# Substitutions in a minibinder against a gammaproteobacterial Hint domain-containing protein

Target sequence: MNNTQVLRKGTILIPTGPCDHLHVICNNPVFYPYLVKECVLAVNISTVNALIDYDNTCILKIGEHPFIKHDSYILYRKADIFGVNSISRNIDDGSFSTHQPFDDNTFEKILAGFAISKEVRPKIKSFYNKFCI

Starting binder sequence: MKGMSEAARKRELEKLKQGLALQKEISKKKKAGGPELEALIAKIKAIMREVLKEYAPDMSAEEIEDDLDNEIEDLLNSED

Predicted starting complex, target first:
Amino acid sequence: MNNTQVLRKGTILIPTGPCDHLHVICNNPVFYPYLVKECVLAVNISTVNALIDYDNTCILKIGEHPFIKHDSYILYRKADIFGVNSISRNIDDGSFSTHQPFDDNTFEKILAGFAISKEVRPKIKSFYNKFCI
Amino acid sequence: MKGMSEAARKRELEKLKQGLALQKEISKKKKAGGPELEALIAKIKAIMREVLKEYAPDMSAEEIEDDLDNEIEDLLNSED
């Protein structure tokens, strides 16, 4: 029941400070032997700020998702592997919210960026290669 | 992991079973702390290290140890 939204292309809003940040889920849940539990890779989307050097590997525009109101980038440096049960509990208790999944074209751009961006940590790159493509 | 032998697959299954058992023991003892908990942590770190080296061979030794420490901290602070 609670994991129907914790699926490839799905999105969640995670509060950080005064606002929520959109995260996209990069794979259907898989058993991750390192953590001995079902896991997904997730990465957050941030608004482009011209005053800051940002990772321009994958830029999203207005129209590519309802939550995106400005040019936005993917924060590959902070991508992480999450336990599905932990995400599900936070959705169930209202700490996280679900949002509209990305369409296929936009999702494939985001996903392809893990192979391009130099900011993806080695552990994340390995998970991506084994479980997300 | 295609190409893995049956013997290698069996070894992977045993490591996973051991890791799960150790997680359960750590969950039971994490509130009390002490040398028994420290011994359990050392055991699960050894398994995790072996698995991480296999799944993420491009990580440096320092990156591996930092990641183990972070994951152990998360495990100790878990509600489940």

The target is a Hedgehog/Intein (Hint) domain-containing protein from Gammaproteobacteria, or possibly one domain of it. Part of the site is a largely hydrophobic loop, P33, Y34 and L35, flanked by strand residues that include F31, Y32 and V36. Beside it lie the target's R121 and a helix bearing P122, K123, S126, K130 and F131.

The binder has 80 residues, and three of its helices meet this site. Each mutant is made from, and compared with, the best design so far, called the incumbent. All structures and changes in binding described here are computed, and none comes from measurement.

## 1. E71F

E71, in binder helix 3, rests against target Y34 and L35 and is replaced by phenylalanine. The mutant is predicted to bind far more weakly than the starting design. No reliable pose emerges, so the cause is uncertain, but a rigid ring may not fit beside the target loop in this arrangement.

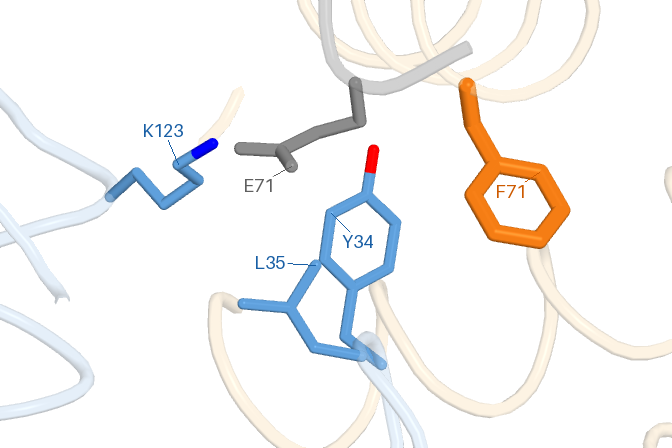
E71F beside target Y34, L35 and K123, with the old side chain gray, the new one orange and target residues blue. These views use one predicted model apiece and draw its polar contacts as dashes; only those that persist from model to model count as bonds in the text.

## 2. A56R

Arginine replaces A56, a binder loop residue that only grazes target K123 and S126. In silico, this mutant underperforms by a wide margin, and the starting design stays. The complex cannot be modelled with confidence. A long, positive side chain could crowd the target helix and repel its lysines.

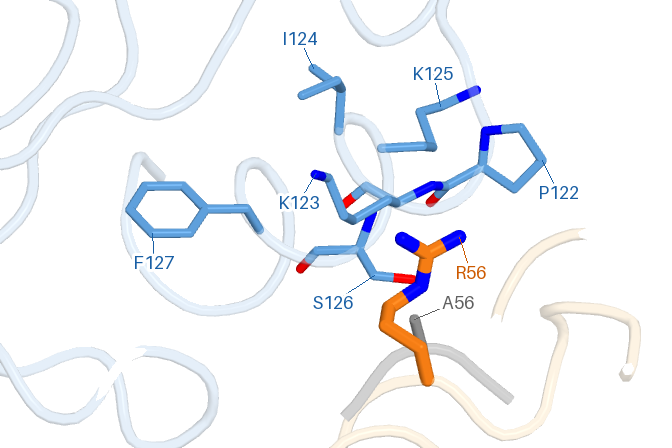
A56R laid onto the earlier pose, with target residues P122 through F127.

## 3. L16S

L16, in binder helix 1, lies against target F31 and P33 and becomes a small, polar serine. The mutant is predicted to bind more tightly and becomes the incumbent. S16 still touches target F31, while binder E12 picks up the contact with target P33. A smaller side chain may let the helix settle more comfortably against the loop.

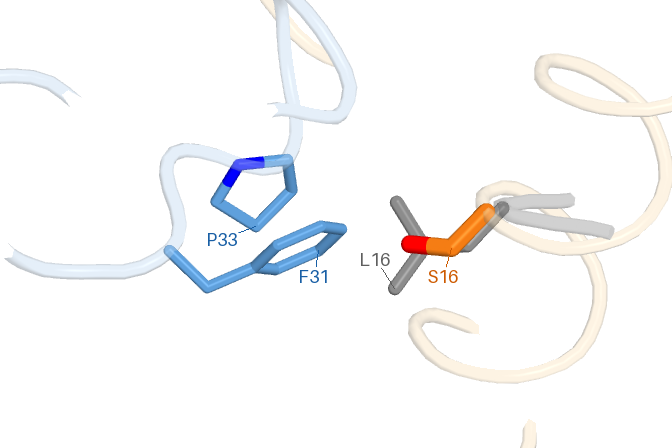
L16S with target F31 and P33.

## 4. E71F

With L16S in place, phenylalanine again replaces binder E71, which still contacts target Y34 and L35. The result is expected to be a much weaker binder than the incumbent. It again lacks a dependable pose, suggesting that the serine does nothing to accommodate a ring here.

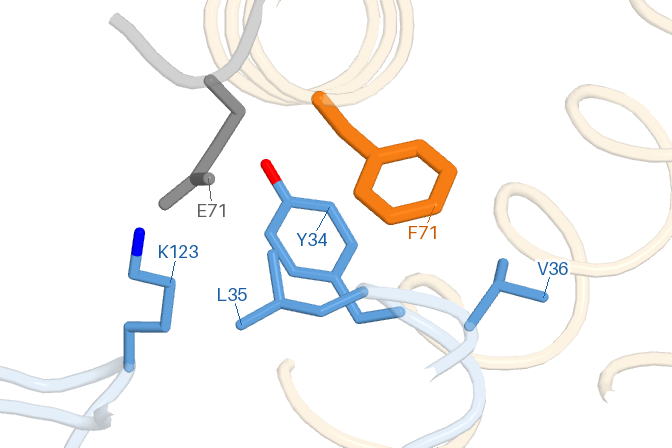
E71F with target Y34, L35, V36 and K123.

## 5. E71V

The same glutamate, lying against target Y34 and L35, is shortened to valine. This mutant underperforms in silico and is set aside. V71 touches both of the same residues, so the contacts do not explain the loss. Valine's β-branched shape is generally unfavorable in helices, which may contribute.

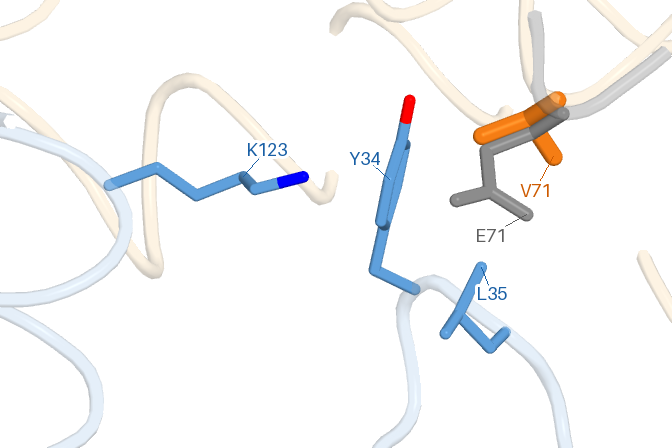
E71V with target Y34, L35 and K123.

## 6. L20F

L20, in binder helix 1, makes only glancing contact with target V36 in the incumbent and is enlarged to phenylalanine. Predicted binding is far weaker, so leucine stays. The mutant has no trustworthy placement on the target. A light contact need not imply spare room, and the ring may be too bulky.

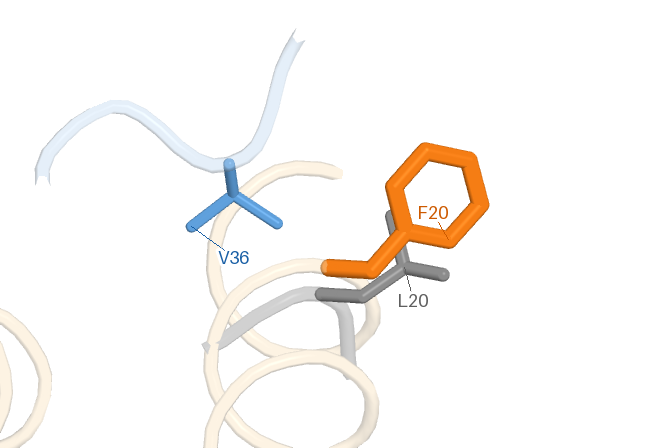
L20F with target V36.

## 7. E12V

Valine replaces E12, the binder helix 1 residue that now leans on target P33. The mutant outperforms the incumbent in silico by a large margin, and E12V is carried forward with L16S.

The binder shifts on the target, and V12 itself only brushes target F31. Binder M1 and L13 gain contacts with that ring, while binder S16 moves from it to target P33. Binder V51 and L52 lose touch with target Y34. The benefit probably comes from this reseating, perhaps allowed by trading a charge near a hydrophobic surface for a compact nonpolar group.

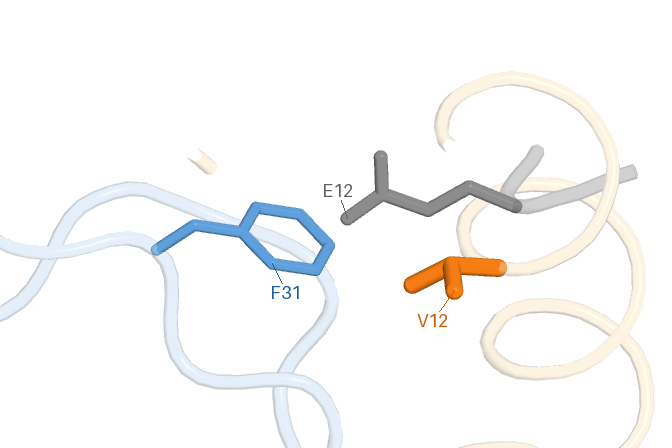
E12V with target F31, the old binder laid onto the new pose.

## 8. Y55M

Y55, in binder helix 2, hydrogen-bonds to the backbone of target F31 and nestles against target F31, P33 and F131. Substituting methionine gives a mutant predicted to bind much more weakly. M55 meets target Y32, P33 and Y34 in a shifted pose. Binder M1 changes partners, and binder Q23 loses its hydrogen bond to the backbone of target Y34. Tyrosine's ring and hydroxyl appear to help hold the binder in register.

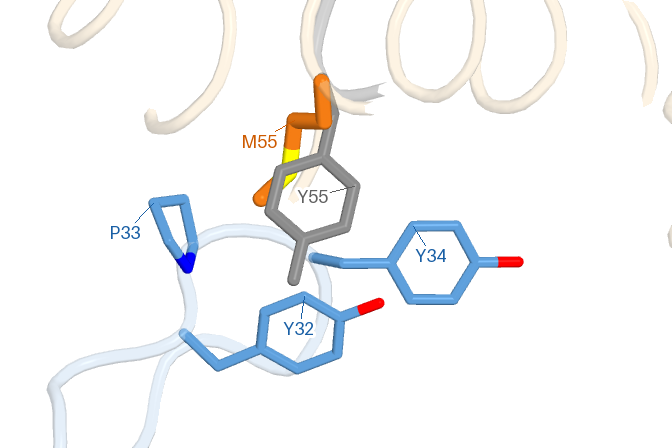
Y55M with target Y32, P33 and Y34, the old binder laid onto the new pose.

## 9. V12L

Binder V12, which just reaches target F31, is lengthened to leucine. A far weaker binder is expected, and valine is retained. No convincing complex is obtained. Since both glutamate and leucine do worse than valine, compactness seems to matter here, and hydrophobicity alone appears insufficient.

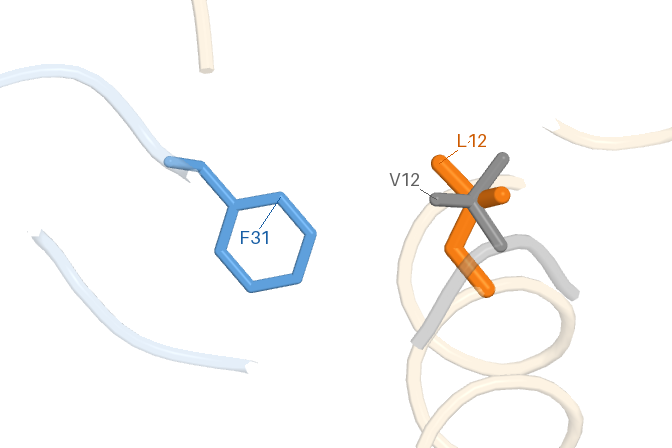
V12L laid onto the earlier pose, with target F31.

## 10. D67E

D67, in binder helix 3, hydrogen-bonds to target Y34 and forms a salt bridge with target K130. Glutamate keeps the charge and adds one methylene. The mutant underperforms severely in silico. E67 pairs instead with target R121 and K123, the pose shifts, and binder Q23 loses its bond to the target backbone. The longer reach probably puts the carboxylate out of position for target Y34.

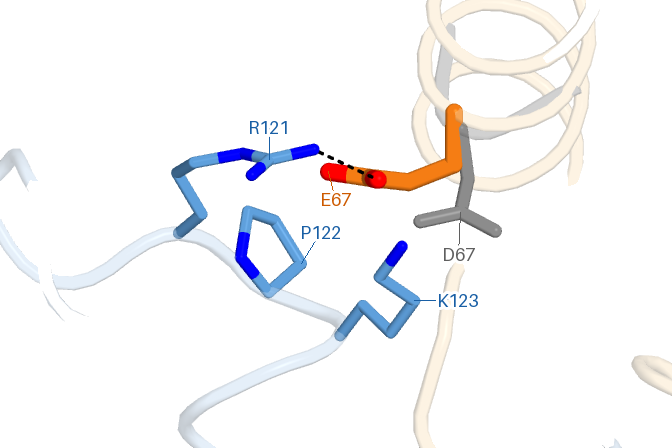
D67E with target R121, P122 and K123, the old binder laid onto the new pose.

## 11. E71L

In the incumbent's pose, binder E71 hydrogen-bonds to target Y32 and touches target Y34 and K123. With leucine in its place, predicted binding is essentially unchanged, and the incumbent stands. L71 keeps only the contact with target Y34, against which binder D67 now also packs. Nonpolar packing may offset the lost hydrogen bond.

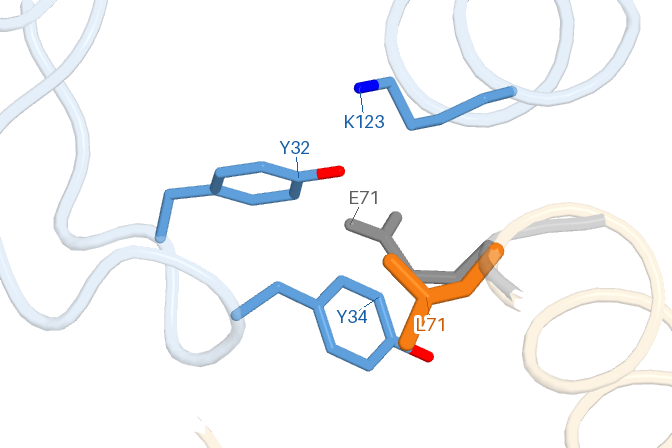
E71L with target Y32, Y34 and K123.

## 12. S16I

Binder S16, now tucked against target P33 and V36, becomes isoleucine. The mutant is predicted to bind far more weakly and is dropped. Its position on the target is uncertain. Together with serine's earlier advantage over leucine, this suggests little room for a large side chain, even though the facing surface is hydrophobic.

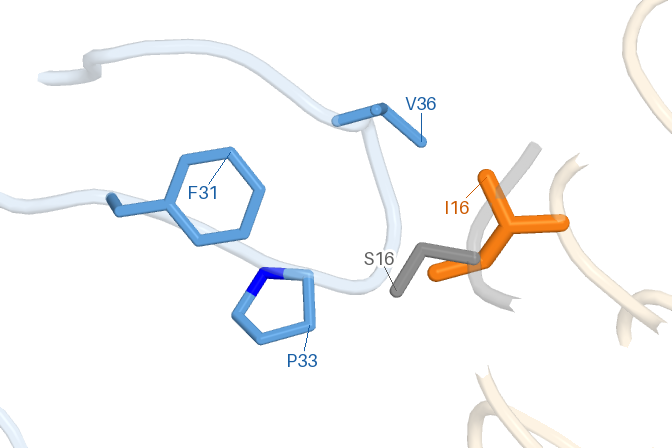
S16I with target F31, P33 and V36.

## 13. E71Q

Glutamine, similar in shape but neutral, replaces binder E71 next to target Y32, Y34 and K123. In silico, the mutant falls far short of the incumbent. Q71 lies against target Y34 and L35 without the hydrogen bond to target Y32. Binder D67 gains packing against target Y34 but loses its salt bridge to target K130. Lost charge alone cannot be the reason, since leucine is tolerated. The amide may give up glutamate's interactions without offering a nonpolar surface in return.

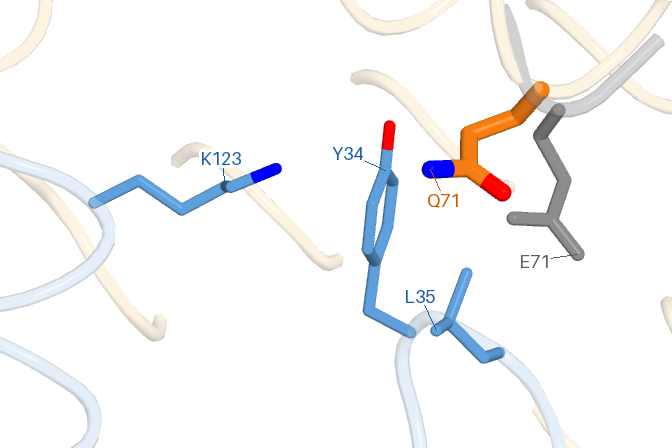
E71Q with target Y34, L35 and K123, the old binder laid onto the new pose.

## 14. S16A

Alanine removes the hydroxyl from binder S16, which contacts target P33 and V36. The mutant is expected to bind about as well as the incumbent, so serine stays. A16 retains the contact with target V36, and binder D67 adds packing against target Y34. Small size seems to count for more than the hydroxyl.

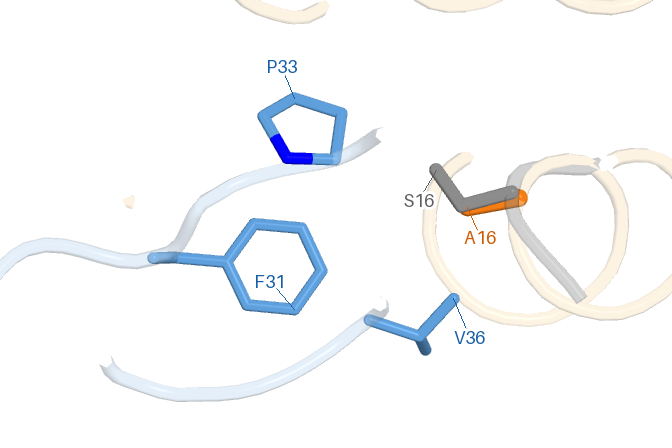
S16A with target F31, P33 and V36.

## 15. N70D

N70, in binder helix 3, sits against target P122 and hydrogen-bonds to target S126. Changing it to aspartate greatly weakens predicted binding, and no credible pose results. Aspartate cannot donate a side-chain hydrogen bond as the amide can, and it adds negative charge near binder D67, E71 and D74. Either effect could be responsible.

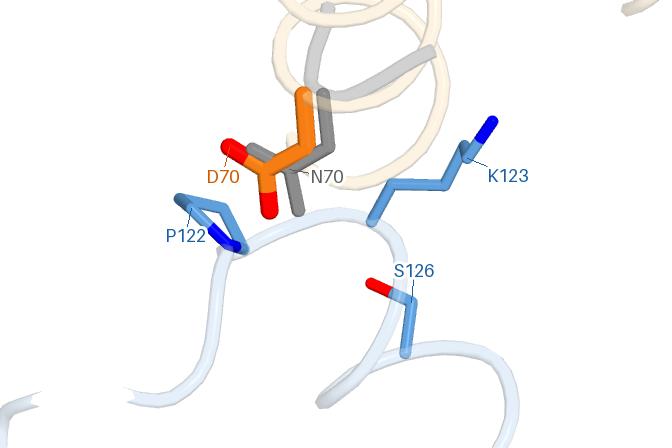
N70D laid onto the earlier pose, with target P122, K123 and S126.

## 16. E71F

Phenylalanine replaces binder E71 in the design carrying E12V and L16S, where the glutamate bonds to target Y32 and touches target Y34 and K123. The mutant outperforms the incumbent in silico and takes its place.

F71 gives up the hydrogen bond but keeps the other two contacts, plausibly laying its ring against the tyrosine and the aliphatic stem of the lysine. The same substitution is strongly disfavored in both backgrounds that lack E12V, so the shifted pose probably provides space for it.

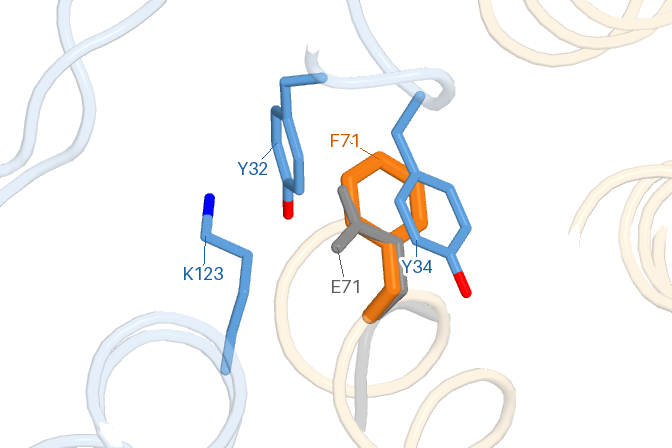
E71F with target Y32, Y34 and K123.

## 17. Y55F

Binder Y55 contacts target F31, P33 and F131 and bonds to the backbone of the first. Phenylalanine deletes only its hydroxyl. The mutant is expected to be a much weaker binder. F55 lies instead among target Y32, F127, K130 and F131, with a backbone hydrogen bond to that lysine. As methionine also fares poorly, the hydroxyl likely anchors the ring in its original place.

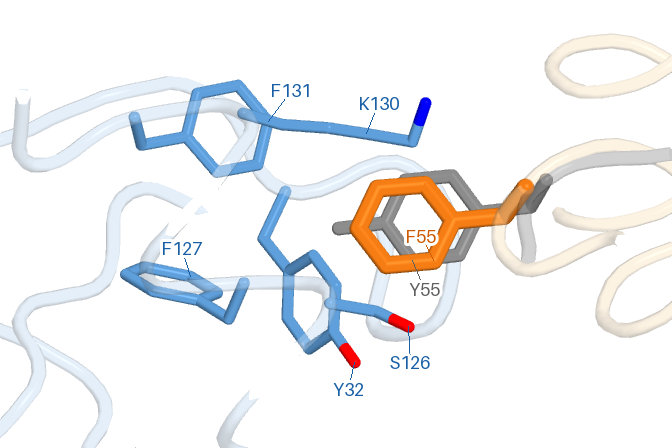
Y55F with target Y32, S126, F127, K130 and F131, the old binder laid onto the new pose.

## 18. D67W

Tryptophan replaces binder D67, which both packs against and hydrogen-bonds to target Y34. The mutant underperforms heavily in silico, leaving the incumbent in place. It cannot be placed reliably on the target. Taken with D67E, this suggests a need for a short hydrogen-bond acceptor here.

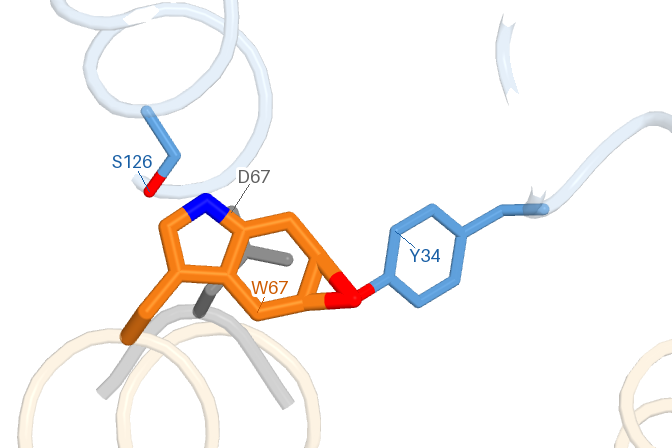
D67W with target Y34 and S126.

## The best design and what the predictions favor

The best design carries E12V, L16S and E71F. Its interface is modelled with confidence, and it is predicted to bind far more tightly than the starting design.

Final binder sequence: MKGMSEAARKRVLEKSKQGLALQKEISKKKKAGGPELEALIAKIKAIMREVLKEYAPDMSAEEIEDDLDNFIEDLLNSED

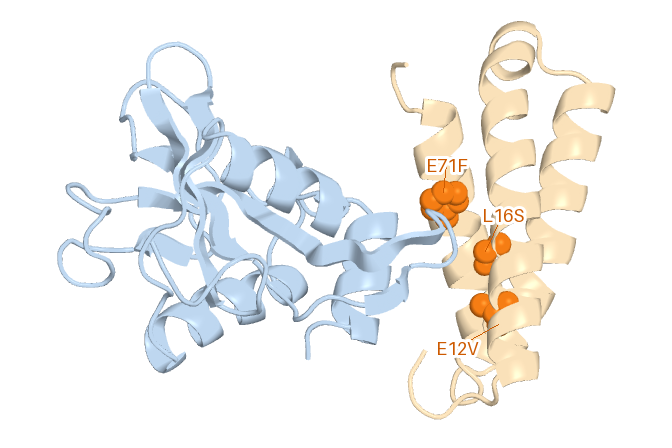
The final complex, with the target pale blue, the binder pale orange and side chains that differ from the start as orange spheres.

The predictions favor a binder that surrounds the target's hydrophobic loop and its flanking strands. Binder M1 and L13 cover target F31, binder S16 and L20 meet target V36, binder M48 and V51 lie against target P33, and binder M48, L68 and F71 enclose target Y34. Binder Q23 bonds to the loop's backbone, and binder D74 forms salt bridges with target R121 and K123. Of these, only positions 16, 20 and 71 are tested by substitution.

Three polar side chains of the binder appear to need exact chemistry: tyrosine at 55 for the backbone of target F31, aspartate at 67 for target Y34, and asparagine at 70 for target S126. Even their close chemical relatives sharply weaken predicted binding.

Along binder helix 1, the predictions favor compact residues, namely valine at 12 and serine or alanine at 16, with leucine preferred over phenylalanine at 20. At 71 they favor phenylalanine, but only with V12 present, in which case leucine matches glutamate and glutamine does far worse. They disfavor arginine at 56, added bulk at 12, 16, 20 or 67, and the loss of the hydrogen-bonding groups that seem to hold the binder in register.